# Binding a loop-rich surface on a DUF3347 protein

How can a small helical protein hold a patch of loops and strands where greasy methionines and a proline sit among charged side chains and exposed backbone? The binder has to cover the nonpolar groups while leaving the polar ones with partners or water. The target here is a DUF3347 domain-containing protein from Chryseobacterium. All structures and binding effects are computed rather than measured, and may be mistaken.

Target sequence: MPLPATPDTSIGKNAGETATGGFSIAPIVADYLSLKNALVSDDANAAADAGKKLFATLNKVDMKTVPADNHKKYMDITDDIKENAEHIGDNAGKIDHQREHLASLSEDISDLITLFGSPQALYQDHCPMFNDGKGAIWLSESKAIKNPYYGSKMITCGMVEKTFN

Starting binder: VKSLAERLIEKLDEYEEENGLSKEEKEMIRGFKKFLRGLKEKGASDEKMQRYFNSFMNSFMAYVKSRQ

In silico complex, binder last:
């Protein structure tokens, strides 16, 4: 008789490779990082372009590829991402408004990464004084602090508080 | 006995009083003071609080010095 069955070791990992293939949040994360980096550079026009690209990327996702038991959570998160991306895309002349939407967008990206796993090493950073001291997070591909909420004014302000992957 | 948060807030108040800060800069300081109070209420370590203060002040003082 074989040894006693091991405990199920599938817990806590990316819940199953999708059998249909094709689904990845990597394009969504890449577009978010482009948007965040535009705001690091104080570039509202580049941020708006990146917001429009993120919105288009989300509309191209084939829902059949999204694991079925995550459809509701995926739709809830990405509906918020689409809304914030659209507002950023519509506000090329208003970087302060774009940064307000970045705060909500960054929370949604963190939730998406938590649900599906991170496609690359990411650092979740915290800006302490944004929104009258409520603070805001962002995700970065680098450990170096480059603050997208204040850009060149306060480029190194913040701290890494969480690491993905 | 004053907490670290209270001592750091006093340093921010002194800096603001000694320097002619813009409206935006005063808003940054106000937000950061609220953040420090929040850290104290959540029981954050003195080390974490000091690291945030140093990060903020290094960036903030450089910004204030550089503007015309």
């Amino acid at each position: 008789m074989p040894l006693p069955a091991t405990p199920d070791t599938s817990i806590g990992k990316n819940a199953g490779e999708t059998a249909t293939g094709g689904f990845s949040i990597a394009p969504i994360v890449a577009d978010y990082l482009s948007l965040k980096n535009a705001l690091v550079s104080d570039d509202a026009n580049a941020a708006a372009d990146a917001g429009k690209k993120l919105f288009a990327t989300l509309n191209k996702v084939d829902m059949k590829t999204v694991p079925a038991d995550n459809h509701k959570k995926y739709m809830d998160i990405t509906d918020d991402i689409k809304e914030n991306a659209e507002h950023i895309g519509d506000n090329a002349g208003k970087i302060d408004h774009q940064r307000e939407h970045l705060a909500s967008l960054s929370e949604d990206i963190s939730d998406l990464i938590t649900l599906f796993g991170s496609p690359q090493a990411l650092y979740q950073d915290h800006c302490p004084m944004f929104n009258d001291g409520k603070g805001a997070i962002w995700l970065s591909e680098s450990k170096a602090i480059k603050n997208p909420y204040y850009g060149s004014k306060m480029i190194t302000c913040g701290m890494v508080e969480k690491t993905f992957n | 006995v004053k907490s670290l948060a209270e001592r750091l807030i006093e340093k921010l108040d002194e800096y603001e009083e000694e320097n002619g800060l813009s409206k935006e800069e005063k808003e940054m300081i106000r937000g950061f003071k609220k953040f420090l109070r929040g850290l104290k209420e959540k029981g954050a370590s003195d080390e974490k609080m000091q690291r945030y203060f140093n990060s903020f002040m290094n960036s903030f003082m450089a910004y204030v010095k550089s503007r015309q």

The binder has 68 residues, so every residue numbered above 100 belongs to the target. Its helix 2 (interface positions 24 to 35) runs past Lys153, Met154, Asp132 and Pro128. Helix 3 (positions 48 to 63) meets His126, Met129 and much of the stretch from Lys153 to Glu161. Each variant is made from the baseline, the best design so far, which begins as the starting binder.

## F35A/Y52A

Against the baseline, F35A/Y52A loses heavily on predicted affinity. The binder's Phe35 rests on His126 and Pro128, while Tyr52 hydrogen-bonds to His126 and Glu161 and covers Pro128 and Met159. Ala35 touches Pro128 and Met129, and Ala52 keeps only Met159. Lost ring surface and hydrogen bonds are plausible causes, though the two replacements cannot be separated.

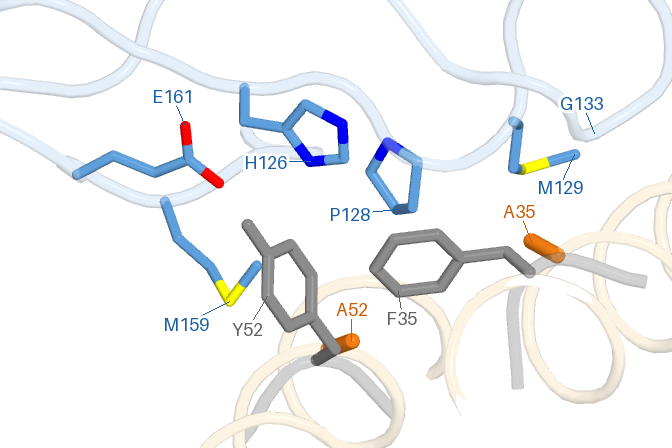
F35A/Y52A near His126, Pro128, Met159 and Glu161, with old side chains gray, new ones orange and target residues blue. The close-ups each come from a single predicted structure, whose polar contacts are dashed; a bond that most other predictions lack is treated as absent in the text.

## F32V/Y63W

With F32V/Y63W in place, modelled binding is much weaker. In the baseline, Phe32 of helix 2 lies against Pro128, and Tyr63 of helix 3 against Lys153. The variant has no reliable placement on the target, so either the smaller valine or the bulkier tryptophan could be responsible.

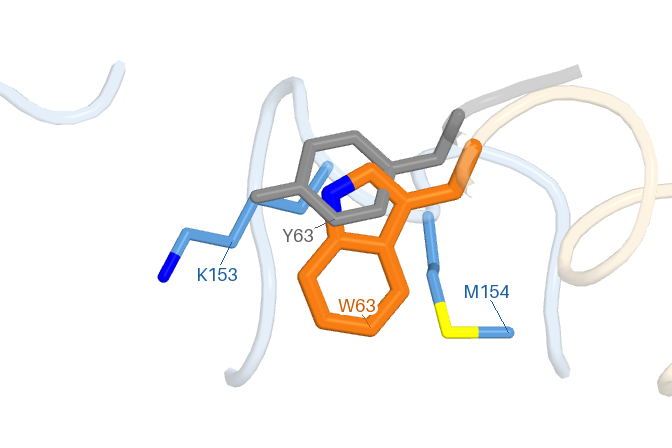
Y63W beside the target's Lys153 and Met154.

## R30K

I read R30K as a large predicted loss for binding. Arg30 on helix 2 forms a salt bridge with Asp132, whereas Lys30 finds no lasting contact with the target. The charge is unchanged, which suggests that arginine's reach and broad guanidinium group matter here.

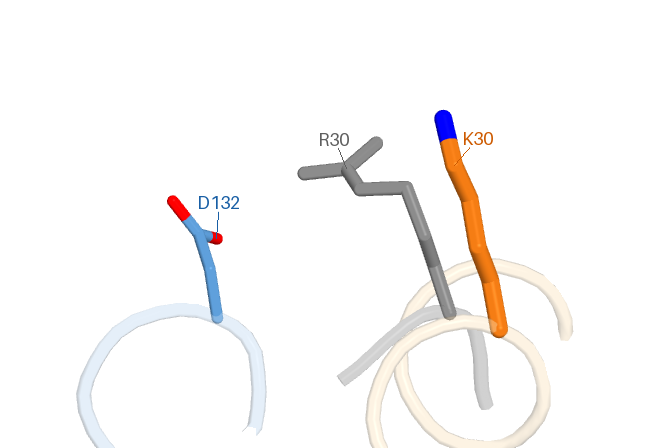
R30K and the target's Asp132.

## M28F/F60L

As long as M28F/F60L is included, the binder is expected to outbind the baseline. Met28 on helix 2 touches Tyr150 and Met154. Phe28 keeps both and extends to Lys153 and, in this model, Met129. On helix 3, Leu60 retains the Met154 contact of Phe60, and Ser59 gains a hydrogen bond to that residue's backbone.

A broad ring may cover this nonpolar patch better, with leucine making room nearby, but the credit belongs to the pair. Both replacements enter the baseline.

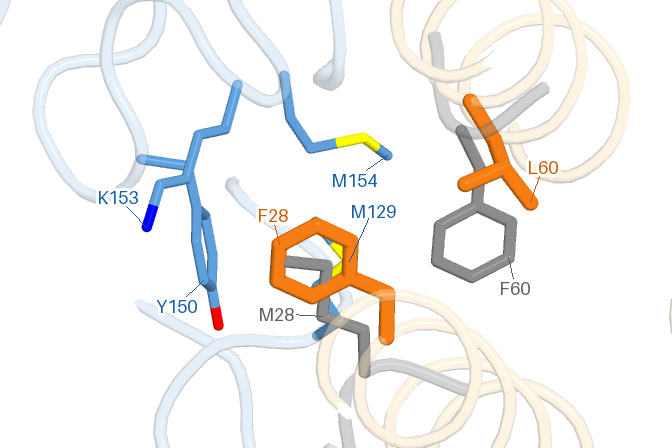
M28F/F60L among the target's Met129, Tyr150, Lys153 and Met154.

## F32L

F32L falls far behind the baseline on computed affinity. The Phe32 ring contacts Pro128, but with leucine the complex cannot be modelled with confidence. Aromatic faces often stack well on proline, so hydrophobicity alone is probably insufficient here.

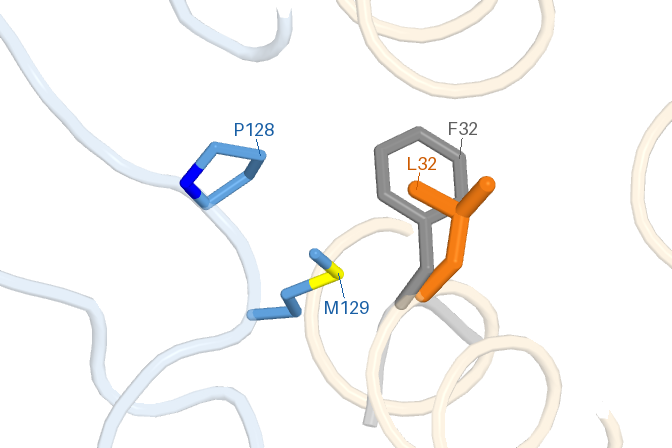
F32L near Pro128 and Met129, with the variant overlaid on the earlier design's pose.

## K34R/Y52A

With K34R/Y52A, predicted binding is far weaker. Lys34 on helix 2 forms a salt bridge with Asp132, which arginine could in principle preserve. Alanine cannot supply the hydrogen bonds from Tyr52 to His126 and Glu161. The variant's position is uncertain, and although Y52A has now appeared in two poor variants, it is isolated in neither.

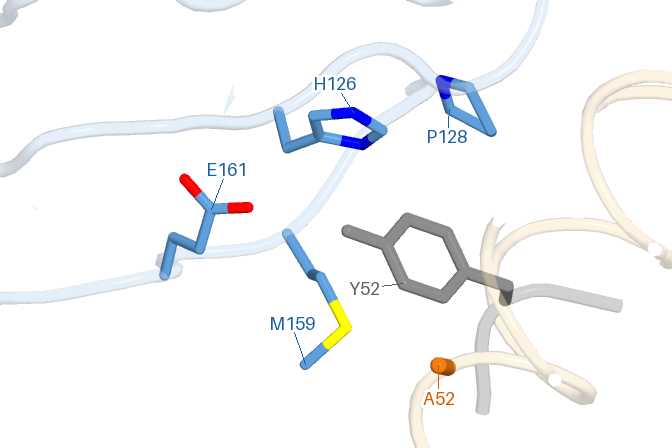
Y52A near the target's His126, Pro128, Met159 and Glu161.

## K34Q

To my eye, K34Q is a predicted gain for binding. The salt bridge from Lys34 to Asp132 disappears, and Gln34 only grazes Asp132 and Gly133. The contacts do not explain the improvement. Possibly a second positive charge adds little where Arg30 already pairs with the aspartate. Gln34 is carried forward.

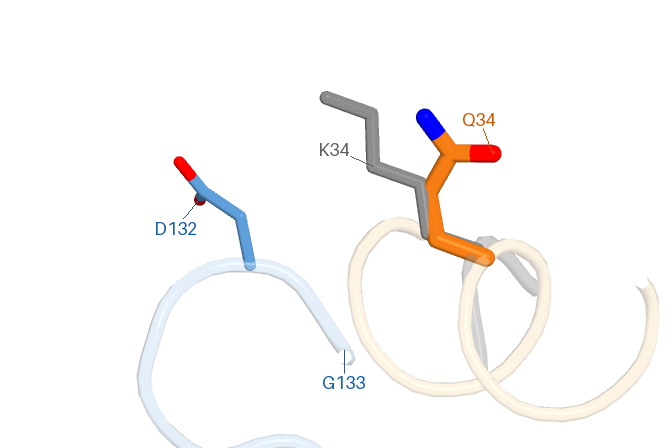
K34Q beside the target's Asp132 and Gly133.

## E24D/F32N

A binder carrying E24D/F32N is expected to underperform the baseline badly. Asp24 keeps the salt bridge to Lys153 but loses the side-by-side packing of the longer Glu24. Asn32 merely brushes Pro128 and Met129, where phenylalanine sat firmly on the proline. Given the F32L result, I suspect the missing ring, though both replacements may contribute.

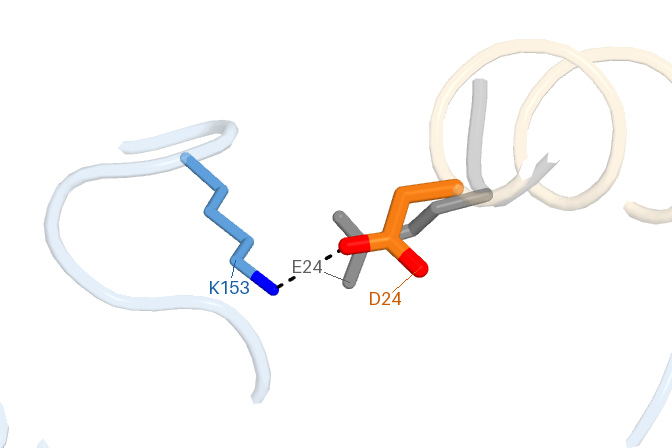
E24D beside the target's Lys153.

## Y63R

Against the baseline, Y63R loses by a wide margin on modelled affinity. Tyr63 lies along Lys153, and the arginine variant yields no dependable arrangement of the complex. Exchanging a ring that suits lysine's hydrocarbon chain for a like charge is a plausible cause.

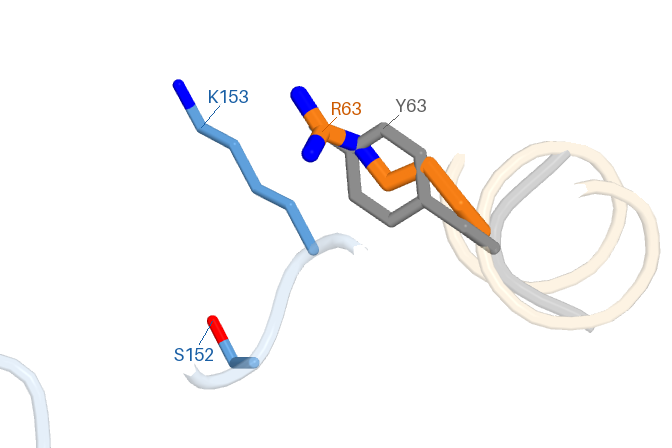
Y63R near Ser152 and Lys153, with the variant overlaid on the earlier design's pose.

## F35L/S59G

With F35L/S59G in place, computed binding is much weaker. Leu35 loses Pro128 and only skims His126, Gly133 and Lys134. Gly59 lacks the hydroxyl with which Ser59 bonds to Thr156 and the Met154 backbone, and glycine may also loosen helix 3. The salt bridges from Arg30 to Asp132 and from Lys48 to Glu161 vanish too, suggesting a disturbance across both helices.

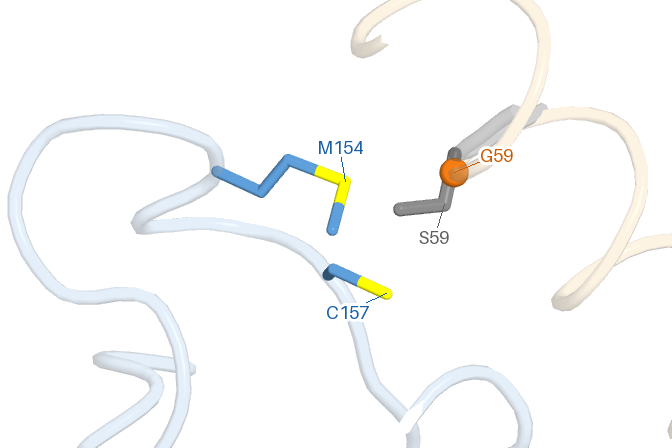
S59G near Met154 and Cys157, with the old binder overlaid on the new pose.

## G31N/Q34Y

The way I see it, G31N/Q34Y makes little difference to predicted binding. Gly31 on helix 2 hardly reaches the target, whereas Asn31 contacts Met129 and Asp132. Tyr34 settles against Gly133, but the Arg30 salt bridge is lost. The gains and the loss may cancel, and the baseline stays as it is.

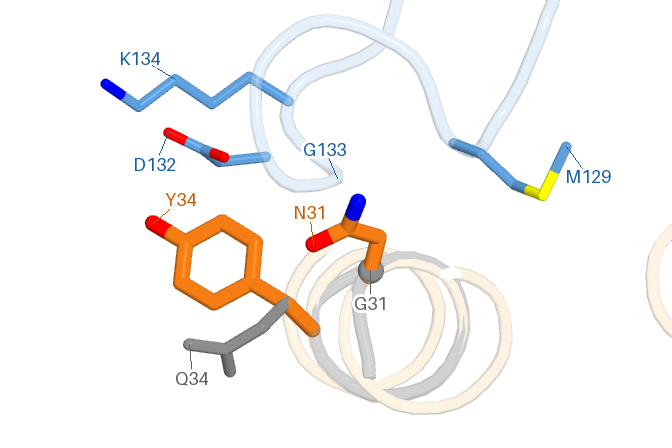
G31N/Q34Y near the target's Met129, Asp132, Gly133 and Lys134.

## R30L/L60F

As long as R30L/L60F is included, the binder is predicted to trail the baseline by far. Leu30 cannot pair with Asp132 and makes no persistent target contact. Phe60, restored from the starting design, touches Met154 as Leu60 does. The result echoes R30K, although crowding between Phe60 and Phe28 is also conceivable.

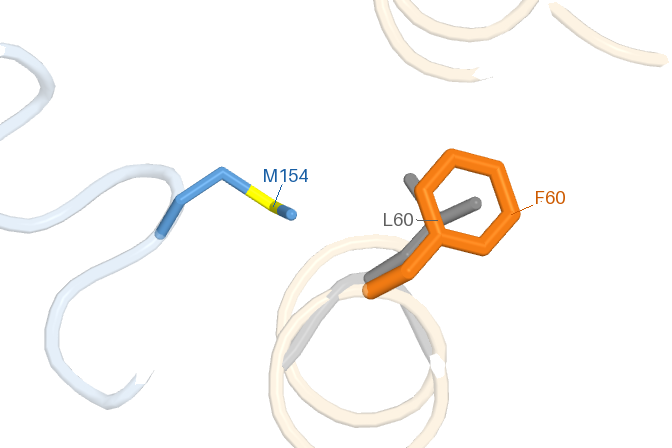
L60F beside the target's Met154.

## E24F/G31Y

E24F/G31Y loses heavily to the baseline on predicted affinity. Phe24 still touches Lys153 but cannot form a salt bridge. Tyr31 spreads over Met129, Asp132 and Gly133 and hydrogen-bonds to the aspartate. Meanwhile, Arg30 loses Asp132, Phe28 loses Lys153 and Phe35 loses Gly133. The new ring may win its contacts at its neighbors' expense, though the lost Glu24 charge could matter as much.

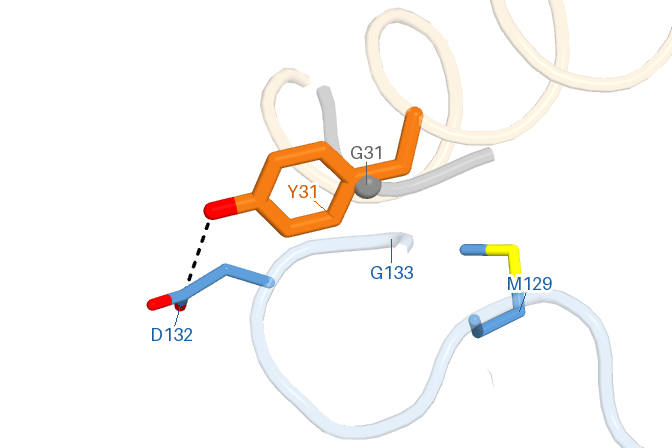
G31Y near the target's Met129, Asp132 and Gly133.

## F28V/F35I

With F28V/F35I, modelled binding is far weaker. Phe28 covers Tyr150, Lys153 and Met154, and Phe35 covers His126, Pro128 and Gly133. The variant's binding geometry is unresolved. Valine and isoleucine offer less flat surface and, being beta-branched, suit a helix less well, so both fit and folding may suffer.

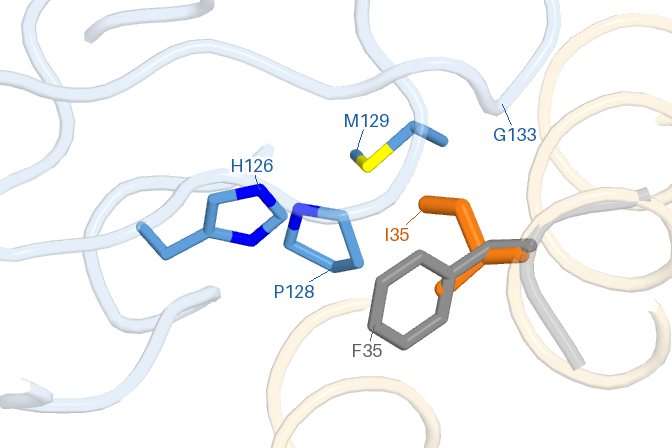
F35I near His126, Pro128, Met129 and Gly133, with the variant overlaid on the earlier design's pose.

## F32R/Y52H

I take F32R/Y52H as a large loss for computed binding. Arg32 keeps Pro128 and adds hydrogen bonds to His126 and the backbones of Pro128 and Gly133. His52 touches His126 and Met159 but lacks the hydrogen bonds of Tyr52. The binder shifts, parting Glu24 from Lys153 and Phe28 from Tyr150. The new polar contacts apparently cannot repay what is lost.

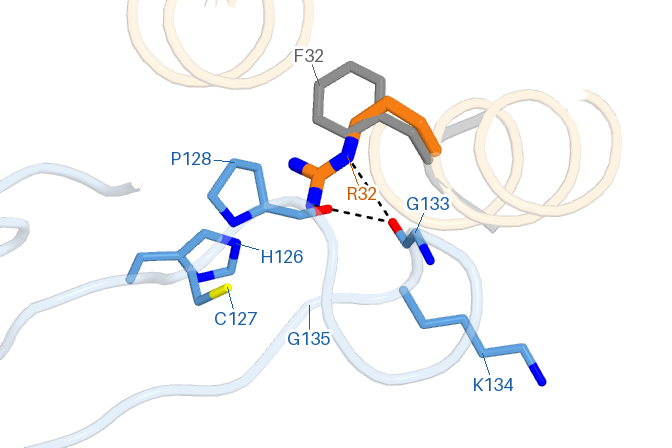
F32R near His126, Pro128 and Gly133, with the old binder overlaid on the new pose.

## K23A/G31K

A binder with K23A/G31K is expected to outbind the baseline. Position 23 on helix 2 stays clear of the target as either lysine or alanine. Lys31 reaches Met129 and Asp132, which glycine scarcely touched, and Phe28 also contacts Met129. Unlike in the Asn31 and Tyr31 variants, the Arg30 salt bridge survives. A flexible chain may fill the gap without displacing neighbors, and both replacements could steady the helix. Neither is tested alone, and both are kept.

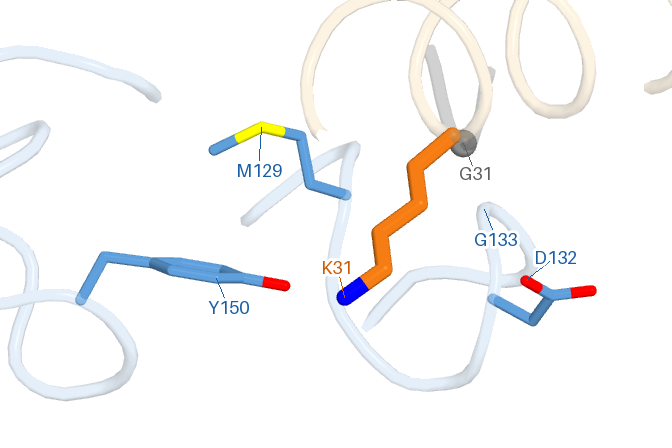
G31K near the target's Met129, Asp132, Gly133 and Tyr150.

## The resulting design

The best design overall carries K23A/M28F/G31K/K34Q/F60L. It is predicted to bind far better than the starting binder, with a confidently modelled interface.

Final binder: VKSLAERLIEKLDEYEEENGLSAEEKEFIRKFKQFLRGLKEKGASDEKMQRYFNSFMNSLMAYVKSRQ

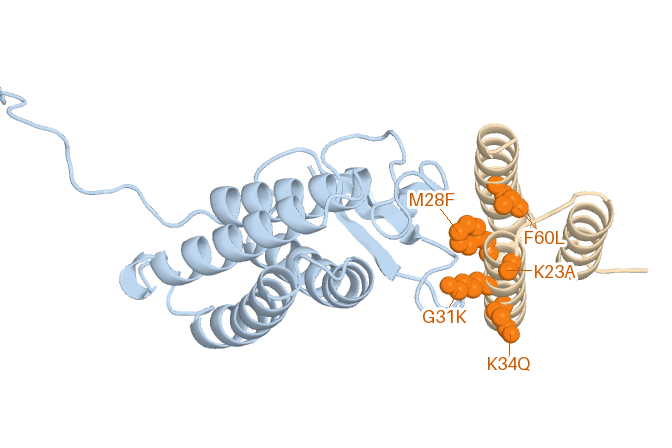
The whole final complex, with the target pale blue, the binder pale orange and side chains that differ from the start as orange spheres.

## What this target wants

The predictions favor aromatic cover over the target's nonpolar patches: Phe32 and Phe35 at Pro128, Phe28 with Leu60 around Met154, and Tyr63 along Lys153. They also favor keeping Tyr52 bonded to His126 and Glu161, a small hydroxyl at position 59 near Thr156, and Glu24 opposite Lys153. Near Asp132, the preferred combination is Arg30, a flexible Lys31 and a neutral Gln34.

Single replacements support Arg30, Phe32, Gln34 and Tyr63 most directly, while the other preferences rest on paired changes. Lys48, Arg51, Ser55 and Phe56 also line the interface but remain untested.

The models argue against swapping these rings for smaller or charged side chains, treating lysine as equivalent to arginine at position 30, and adding contacts that displace existing ones.